Engineer: The target is a coiled coil domain-containing protein from Thermodesulfobacteriota: MTDKPGKLDATKASIEQLRDEIKLKAHLGKAEAVEELERLEKKWDSFLKQCKPVAEEAGKTAGNAGAALGLVADEIKAGYERIRKLF

The starting nanobody, numbered sequentially, is: QVQLVESGGGLVQPGGSLRLSCAASGFTFSKNLMNWVRQPPGKGLEWVSGIGRTGSPTTYADSVEGRFTIIRDNDKKMVYLQMTSLKTEDTAVYYCARYDSSKPYPALDHEGQGTQVTVSS

Folding the sequences together gives this model.
Amino acid sequence: MTDKPGKLDATKASIEQLRDEIKLKAHLGKAEAVEELERLEKKWDSFLKQCKPVAEEAGKTAGNAGAALGLVADEIKAGYERIRKLF
Amino acid sequence: QVQLVESGGGLVQPGGSLRLSCAASGFTFSKNLMNWVRQPPGKGLEWVSGIGRTGSPTTYADSVEGRFTIIRDNDKKMVYLQMTSLKTEDTAVYYCARYDSSKPYPALDHEGQGTQVTVSS
């Protein structure tokens, strides 16, 4: 069975790797780049909180919410990729 | 509860080598970024090296790059700092530190007693 949460889980894992890469260098970054990281970290935290109730639900409502979360996860990943270039 | 215990320091001559160890307990080690920081005599804390949750990537302060290697063993909950080509300027108390996951920027702090490294002829 193809695992839809597997795609979202893979994106989340990629984001966690990007976060490690950035955080290890963050003390070298300019204040402006660190401030951008702080803003994206807040988005990431909110995203994870939104994922919790969706994972606990079943049916069509969970499927639609999961697809929307996938789009948000892609946007967050792109954000971390951009921030990585500042360090 | 949370403990970071550093060891392996000592007195060495310039050009010598040491391997520092840090034993971790009381938290989920494999989910934490780990760092070495040091405090030279009469000075503030200085970041030395950091390592990602899986053992990569590794990062180093310019002053130690090429001479020090940070390694972790998640099964043993250990962090190491292999130091070579030691200089008198490396004299300091060395601490391991973990990244505070509640902050987006790594704080330069420590939780253990540290281990003294003295490089002197």
């Amino acid at each position: 069975m193809t695992d839809k949460p597997g795609k979202l889980d893979a994106t989340k894992a990629s984001i966690e790797q990007l976060r490690d890469e950035i955080k290890l260098k963050a003390h070298l970054g300019k204040a402006e780049a660190v401030e951008e990281l702080e803003r994206l970290e807040k988005k990431w935290d909110s995203f994870l909180k939104q994922c919790k109730p969706v994972a606990e639900e079943a049916g069509k409502t969970a499927g639609n919410a999961g697809a929307a979360l996938g789009l948000v996860a892609d946007e967050i990943k792109a954000g971390y990729e951009r921030i990585r270039k500042l360090f | 509860q949370v403990q970071l215990v550093e060891s392996g320091g000592g007195l060495v001559q310039p050009g010598g080598s040491l391997r520092l160890s840090c034993a971790a307990s009381g938290f989920t080690f494999s989910k934490n970024l780990m760092n070495w920081v040091r405090q030279p005599p009469g000075k503030g804390l200085e970041w030395v090296s950091g390592i990602g949750r899986t053992g990569s990537p590794t990062t180093y302060a310019d002053s130690v790059e090429g001479r020090f290697t940070i390694i972790r063993d998640n099964d043993k909950k250990m962090v190491y700092l292999q130091m070579t080509s030691l200089k008198t300027e490396d004299t300091a108390v060395y601490y391991c530190a973990r990244y505070d996951s509640s902050k987006p920027y790594p704080a330069l702090d420590h939780e253990g007693q540290g281990t003294q490294v003295t490089v002197s002829s």

Analyst: All structures and binding changes here are computer predictions, not laboratory measurements.

Engineer: The first candidate changes the binder's T to L at position 54 and S to A at position 101. What is the consequence for binding?

Analyst: Neither original residue has a steady target contact. Predicted binding is enhanced, and both substitutions carry forward. L54 grazes the target's Q17 and D20, while A101 makes backbone hydrogen bonds with its R19 and K23. These may anchor the loop, though neither substitution can be credited alone.

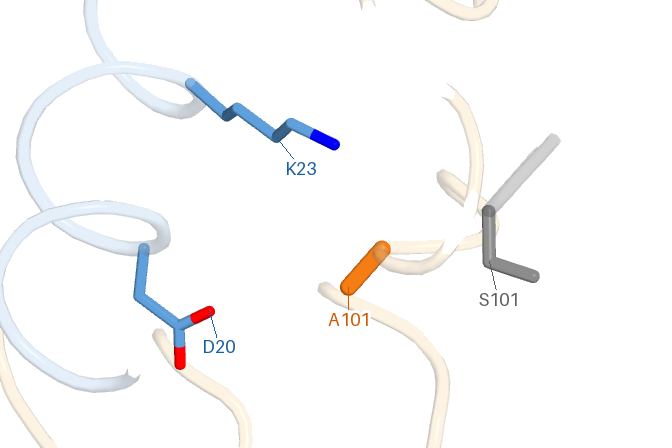
S to A at position 101, with the old side chain gray, the new one orange, and target D20 and K23 blue. The close-ups each come from a single predicted structure, whose polar contacts are dashed; the text follows the consensus of the predictions, so the two can differ.

Engineer: Does P to K at position 57 strengthen or weaken binding?

Analyst: P57 rests against the target's E21 and L24. Lysine is predicted to weaken binding greatly, so proline stays. No reliable pose emerges, leaving no contacts to explain the loss.

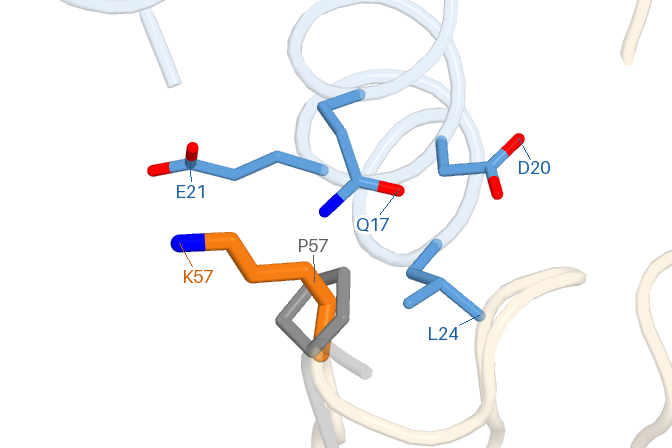
P to K at position 57, with target Q17, D20, E21 and L24.

Engineer: Is a candidate with G to R at position 52 and Y to N at position 105 stronger or weaker than the best design so far?

Analyst: G52 brushes the target's D20 and L24; Y105 lies against its A26 and V34 and hydrogen bonds to the A26 backbone. The candidate is predicted to be much weaker, with no dependable pose. Crowding by arginine or loss of the tyrosine contacts could be responsible.

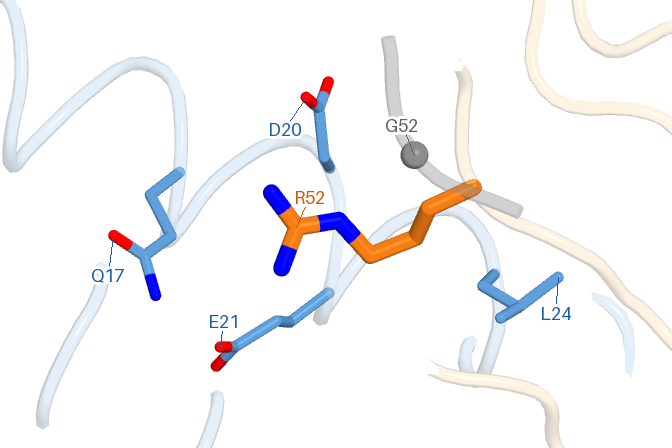
G to R at position 52, with target Q17, D20, E21 and L24.

Engineer: Would A to E at position 101 compromise the binder's hold?

Analyst: A101 has backbone hydrogen bonds with the target's R19 and K23. Yes, the hold is expected to loosen. Glutamate looks complementary to those positive residues, but the pose is uncertain; perhaps this spot needs a small, neutral side chain.

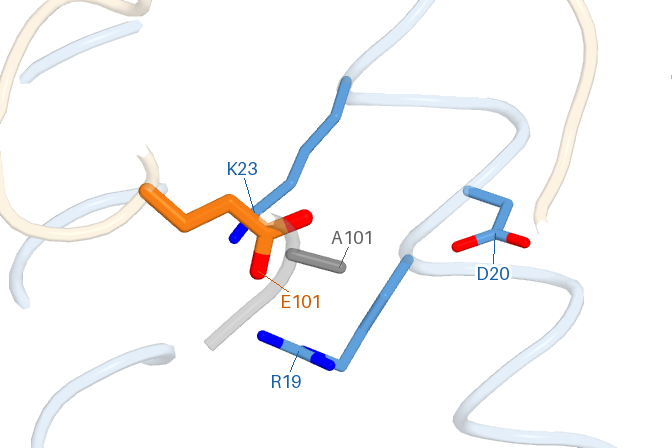
A to E at position 101, overlaid on the earlier pose, with target R19, D20 and K23.

Engineer: Does N to D at position 35 weaken the interaction?

Analyst: N35 only skims the target's L24. Yes, the modelled interaction weakens. The placement is unclear, but a charge beside a hydrophobic leucine may be costly to bury.

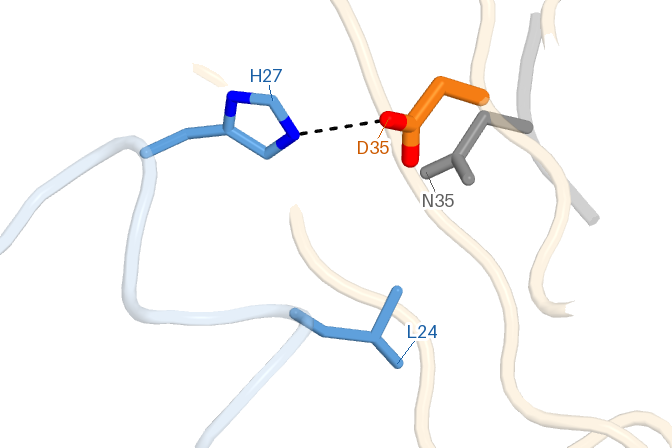
N to D at position 35, with target L24 and H27.

Engineer: What does I to M at position 51 do to binding?

Analyst: I51 has marginal contact with the target's L24. Predicted binding is reduced, without a trustworthy pose. Branched isoleucine may support the neighboring loop better than flexible methionine.

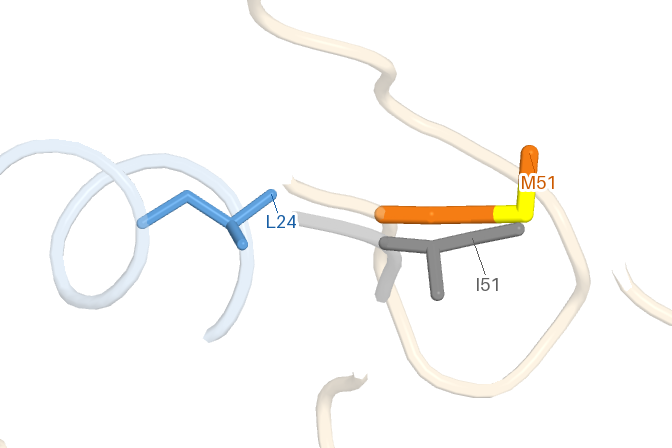
I to M at position 51, with target L24.

Engineer: Is L to W at position 33 predicted to strengthen or weaken binding?

Analyst: L33 nestles against the target's D20, K23 and L24. Tryptophan is predicted to weaken binding sharply. No clear pose results, and its double ring is plausibly too large for this central spot.

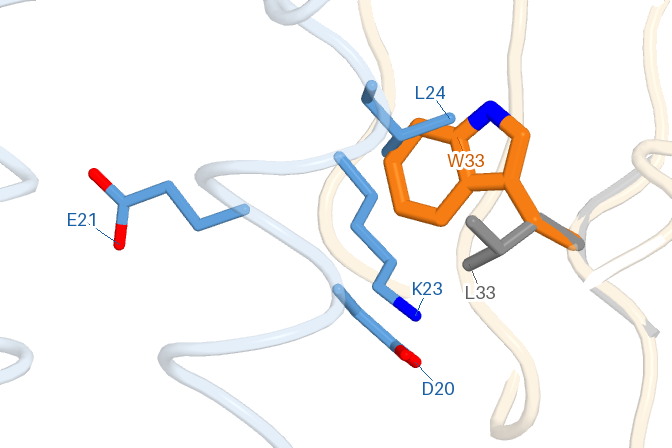
L to W at position 33, overlaid on the earlier pose, with target D20, E21, K23 and L24.

Engineer: Does R to V at position 53 make a stronger or weaker binder?

Analyst: R53 meets the target's E16 and D20 through salt bridges, packing and hydrogen bonds involving backbone atoms, although it also lies near the target's positive R19. The prediction is a weaker binder. Its pose is unresolved, but short, neutral valine cannot form those salt bridges, which probably matters more than relieving any repulsion.

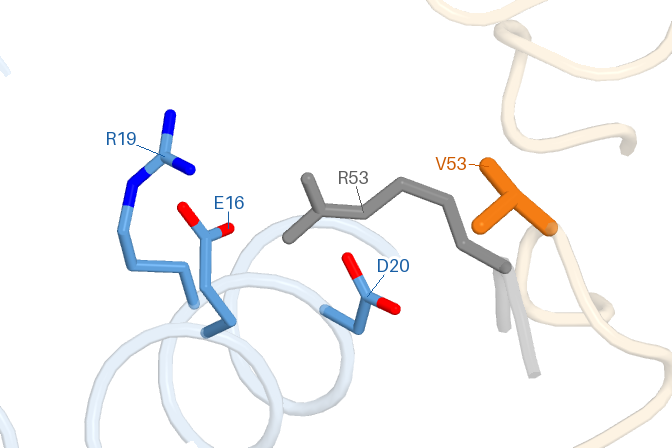
R to V at position 53, with target E16, R19 and D20.

Engineer: Would G to T at position 52 with S to N at position 102 compromise the hold?

Analyst: G52 lightly touches the target's D20 and L24, and S102 its R19 and K23. Yes, the computed hold suffers, with no settled pose. Position 52 may lack room for a side chain, though the asparagine could also contribute.

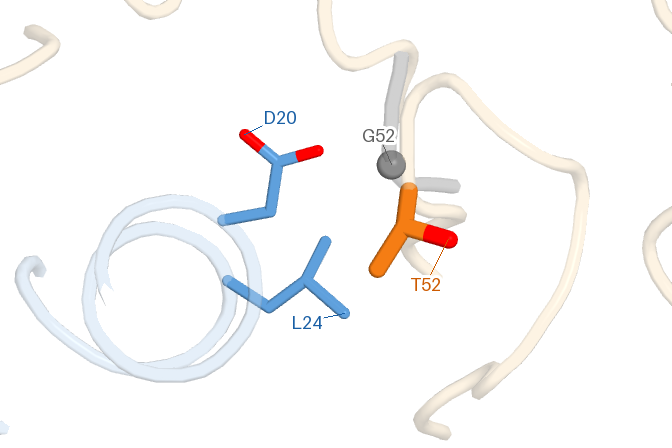
G to T at position 52, with target D20 and L24.

Engineer: Do S to G at position 56 and P to N at position 57 weaken the interaction?

Analyst: S56 hydrogen bonds to the target's Q17, and P57 sits against its E21 and L24. Yes, the predicted interaction weakens greatly, and the placement is uncertain. Losing the serine hydroxyl or loosening the loop might explain it.

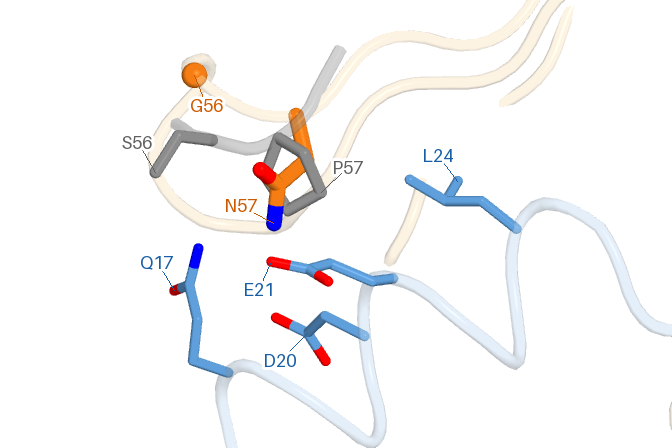
S to G at position 56 and P to N at position 57, with target Q17, D20, E21 and L24.

Engineer: What follows from L to F at position 108?

Analyst: L108 has no consistent target contact. Predicted binding is enhanced, so F108 joins L54 and A101 in the best design so far. Phenylalanine has no steady contact here either, but the binder's P106 gains packing with target H27, and its P57 trades target L24 for D20. That suggests an indirect effect on how the binder sits.

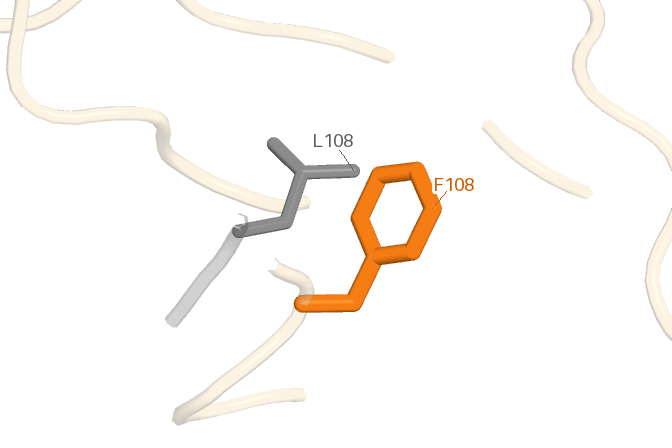
L to F at position 108, with no target residue close enough to draw.

Engineer: Does T to W at position 59 strengthen or weaken binding?

Analyst: T59 leans on the target's L24 and K25. Binding is predicted to weaken severely, so threonine stays. There is no reliable pose, but tryptophan may be too bulky to fit against the helix.

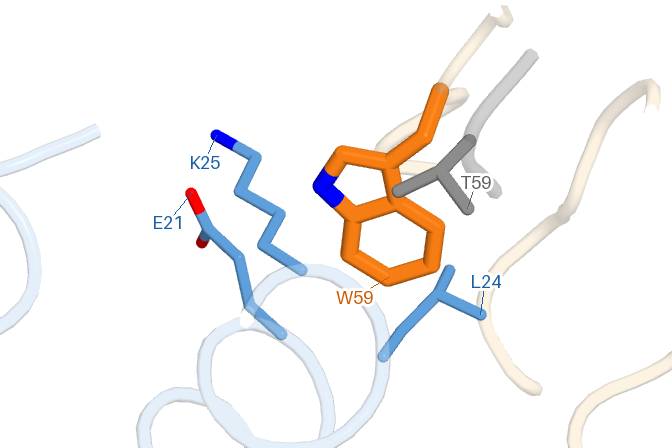
T to W at position 59, with target E21, L24 and K25.

Engineer: Is the binder stronger or weaker with P to V at position 104 and Y to R at position 105?

Analyst: P104 contacts the target's E38, and Y105 its V34. It is predicted to be stronger, and both substitutions are kept. V104 fits against target L37, E38 and E41, while R105 retains the V34 contact and forms a salt bridge with E38. Broader packing, charge pairing or both may help.

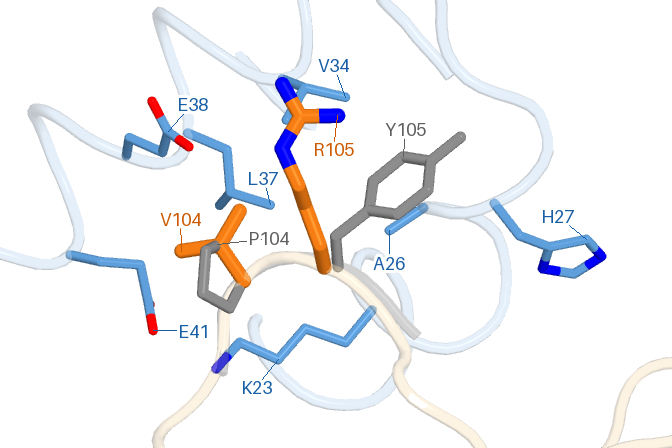
P to V at position 104 and Y to R at position 105, with target residues including V34, L37, E38 and E41.

Engineer: Would V to W at position 104 compromise the hold?

Analyst: V104 touches the target's L37, E38 and E41. Yes, a looser hold is expected, so valine remains. Tryptophan keeps E38 and E41 but misses L37, while the binder's A101 loses its bond to target R19 and its R105 leaves target V34. The larger ring may displace the loop.

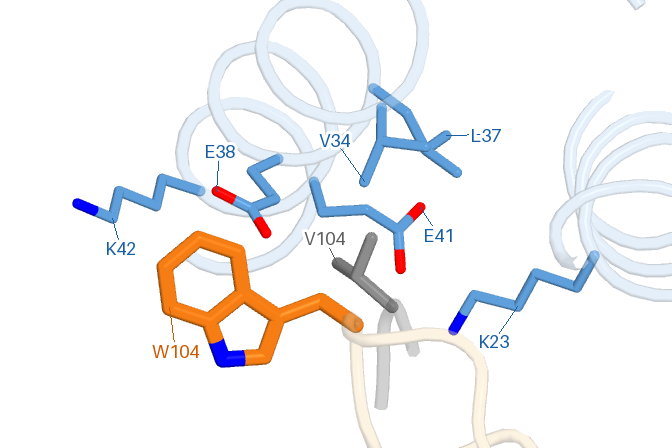
V to W at position 104, with target K23, V34, L37, E38, E41 and K42.

Engineer: Does A to D at position 101 weaken the interaction?

Analyst: A101 still has backbone hydrogen bonds with the target's R19 and K23. Yes, the modelled interaction weakens greatly. Aspartate forms salt bridges with both, yet only the K23 backbone bond survives. Packing also disappears between binder R53 and target D20, and binder V104 and target E41. As with glutamate, an acidic side chain may disturb the fit more than its charge repays.

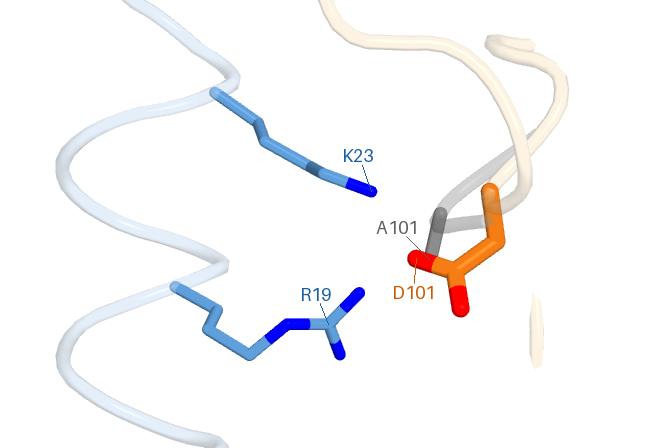
A to D at position 101, with target R19 and K23.

Engineer: How does T to H at position 59 affect binding?

Analyst: T59 now rests only on the target's L24. Computed binding is enhanced, and histidine carries forward. It reaches both L24 and K25, although the binder's L33 loses contact with target K23. A modest ring may fill space that tryptophan overfills.

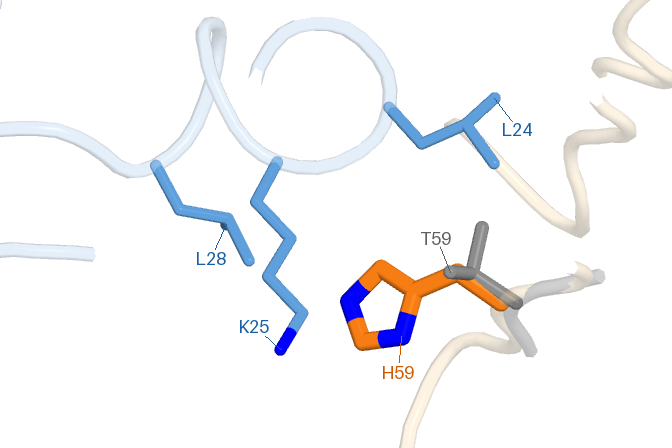
T to H at position 59, with target L24, K25 and L28.

Engineer: Do G to Y at position 52 and S to Y at position 102 strengthen or weaken binding?

Analyst: G52 grazes the target's D20 and L24, and S102 its R19, K23 and E41. The pair is predicted to weaken binding drastically, leaving no credible pose. Crowding at position 52 again fits, but that glycine is never replaced alone.

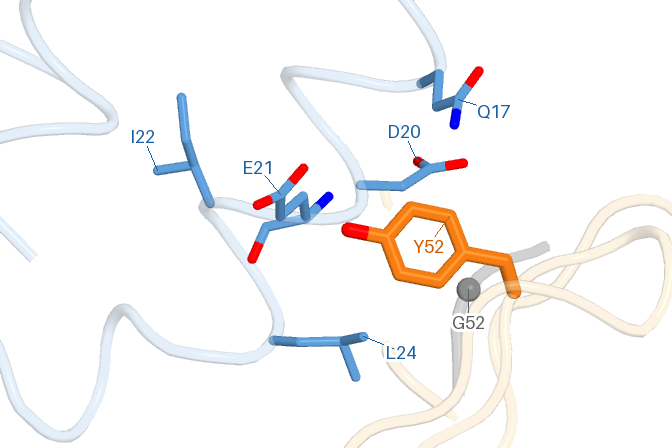
G to Y at position 52, with target Q17, D20, E21, I22 and L24.

Engineer: On the best design so far, does P to K at position 57 give a stronger or weaker binder?

Analyst: Here P57 lies against the target's D20, E21 and L24. The prediction is stronger, and lysine is kept. It packs against E21 and forms a salt bridge with it, while the binder's L54 settles onto target Q17. The same substitution fares very poorly before H59, V104, R105 and F108 arrive, so these may seat the binder in a way that lets the charges pair.

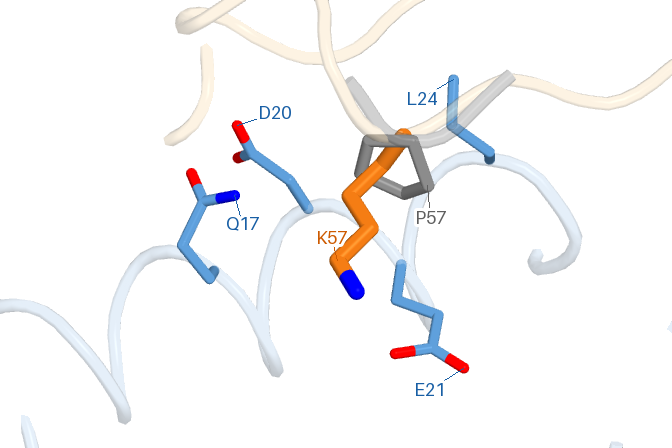
P to K at position 57, with target Q17, D20, E21 and L24.

Engineer: Would L to S at position 54 with R to Y at position 105 compromise the hold?

Analyst: L54 contacts the target's Q17, and R105 its V34. Yes, the predicted hold is far weaker, with no dependable pose, and neither substitution is kept. Earlier designs tolerate Y105, which might implicate serine, but the surrounding loop has changed and the effects cannot be separated.

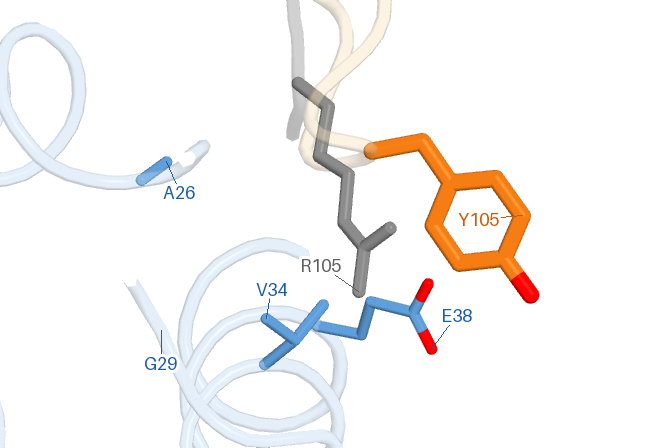
R to Y at position 105, with target A26, G29, V34 and E38.

Engineer: Which design is best overall?

Analyst: The one carrying L54, K57, H59, A101, V104, R105 and F108, which has a confidently modelled interface and far better predicted binding than the start: QVQLVESGGGLVQPGGSLRLSCAASGFTFSKNLMNWVRQPPGKGLEWVSGIGRLGSKTHYADSVEGRFTIIRDNDKKMVYLQMTSLKTEDTAVYYCARYDASKVRPAFDHEGQGTQVTVSS

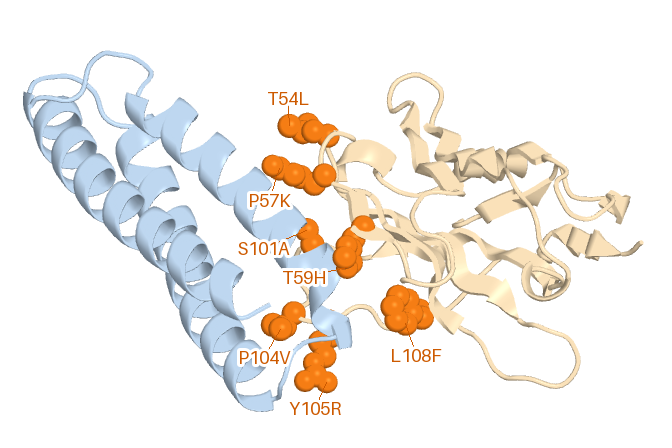
The final complex, with the target pale blue, the binder pale orange, and side chains that differ from the start as orange spheres.

Engineer: What does this target want from a binder?

Analyst: The predictions favor positive side chains facing the acidic residues of its helix: binder R53 at target E16 and D20 and, in a suitable background, binder K57 at target E21. They also favor moderately sized packing residues: L33 on target D20 and L24, H59 on target K25, and V104 on target L37 and E38. The binder's L54 and S56 meet target Q17, and its R105 rests on target V34, although its salt bridge does not persist.

A small, neutral residue at binder position 101 appears to suit the backbone bonds with target R19 and K23, and the binder's Y99 and K103 also engage that lysine. Rings at binder W47, P106 and F108 gather around target H27.

The predictions disfavor tryptophan at binder positions 33, 59 and 104, acidic residues at 35 and 101, methionine at 51 and valine at 53. They also lean toward keeping glycine at 52, though that rests only on paired substitutions.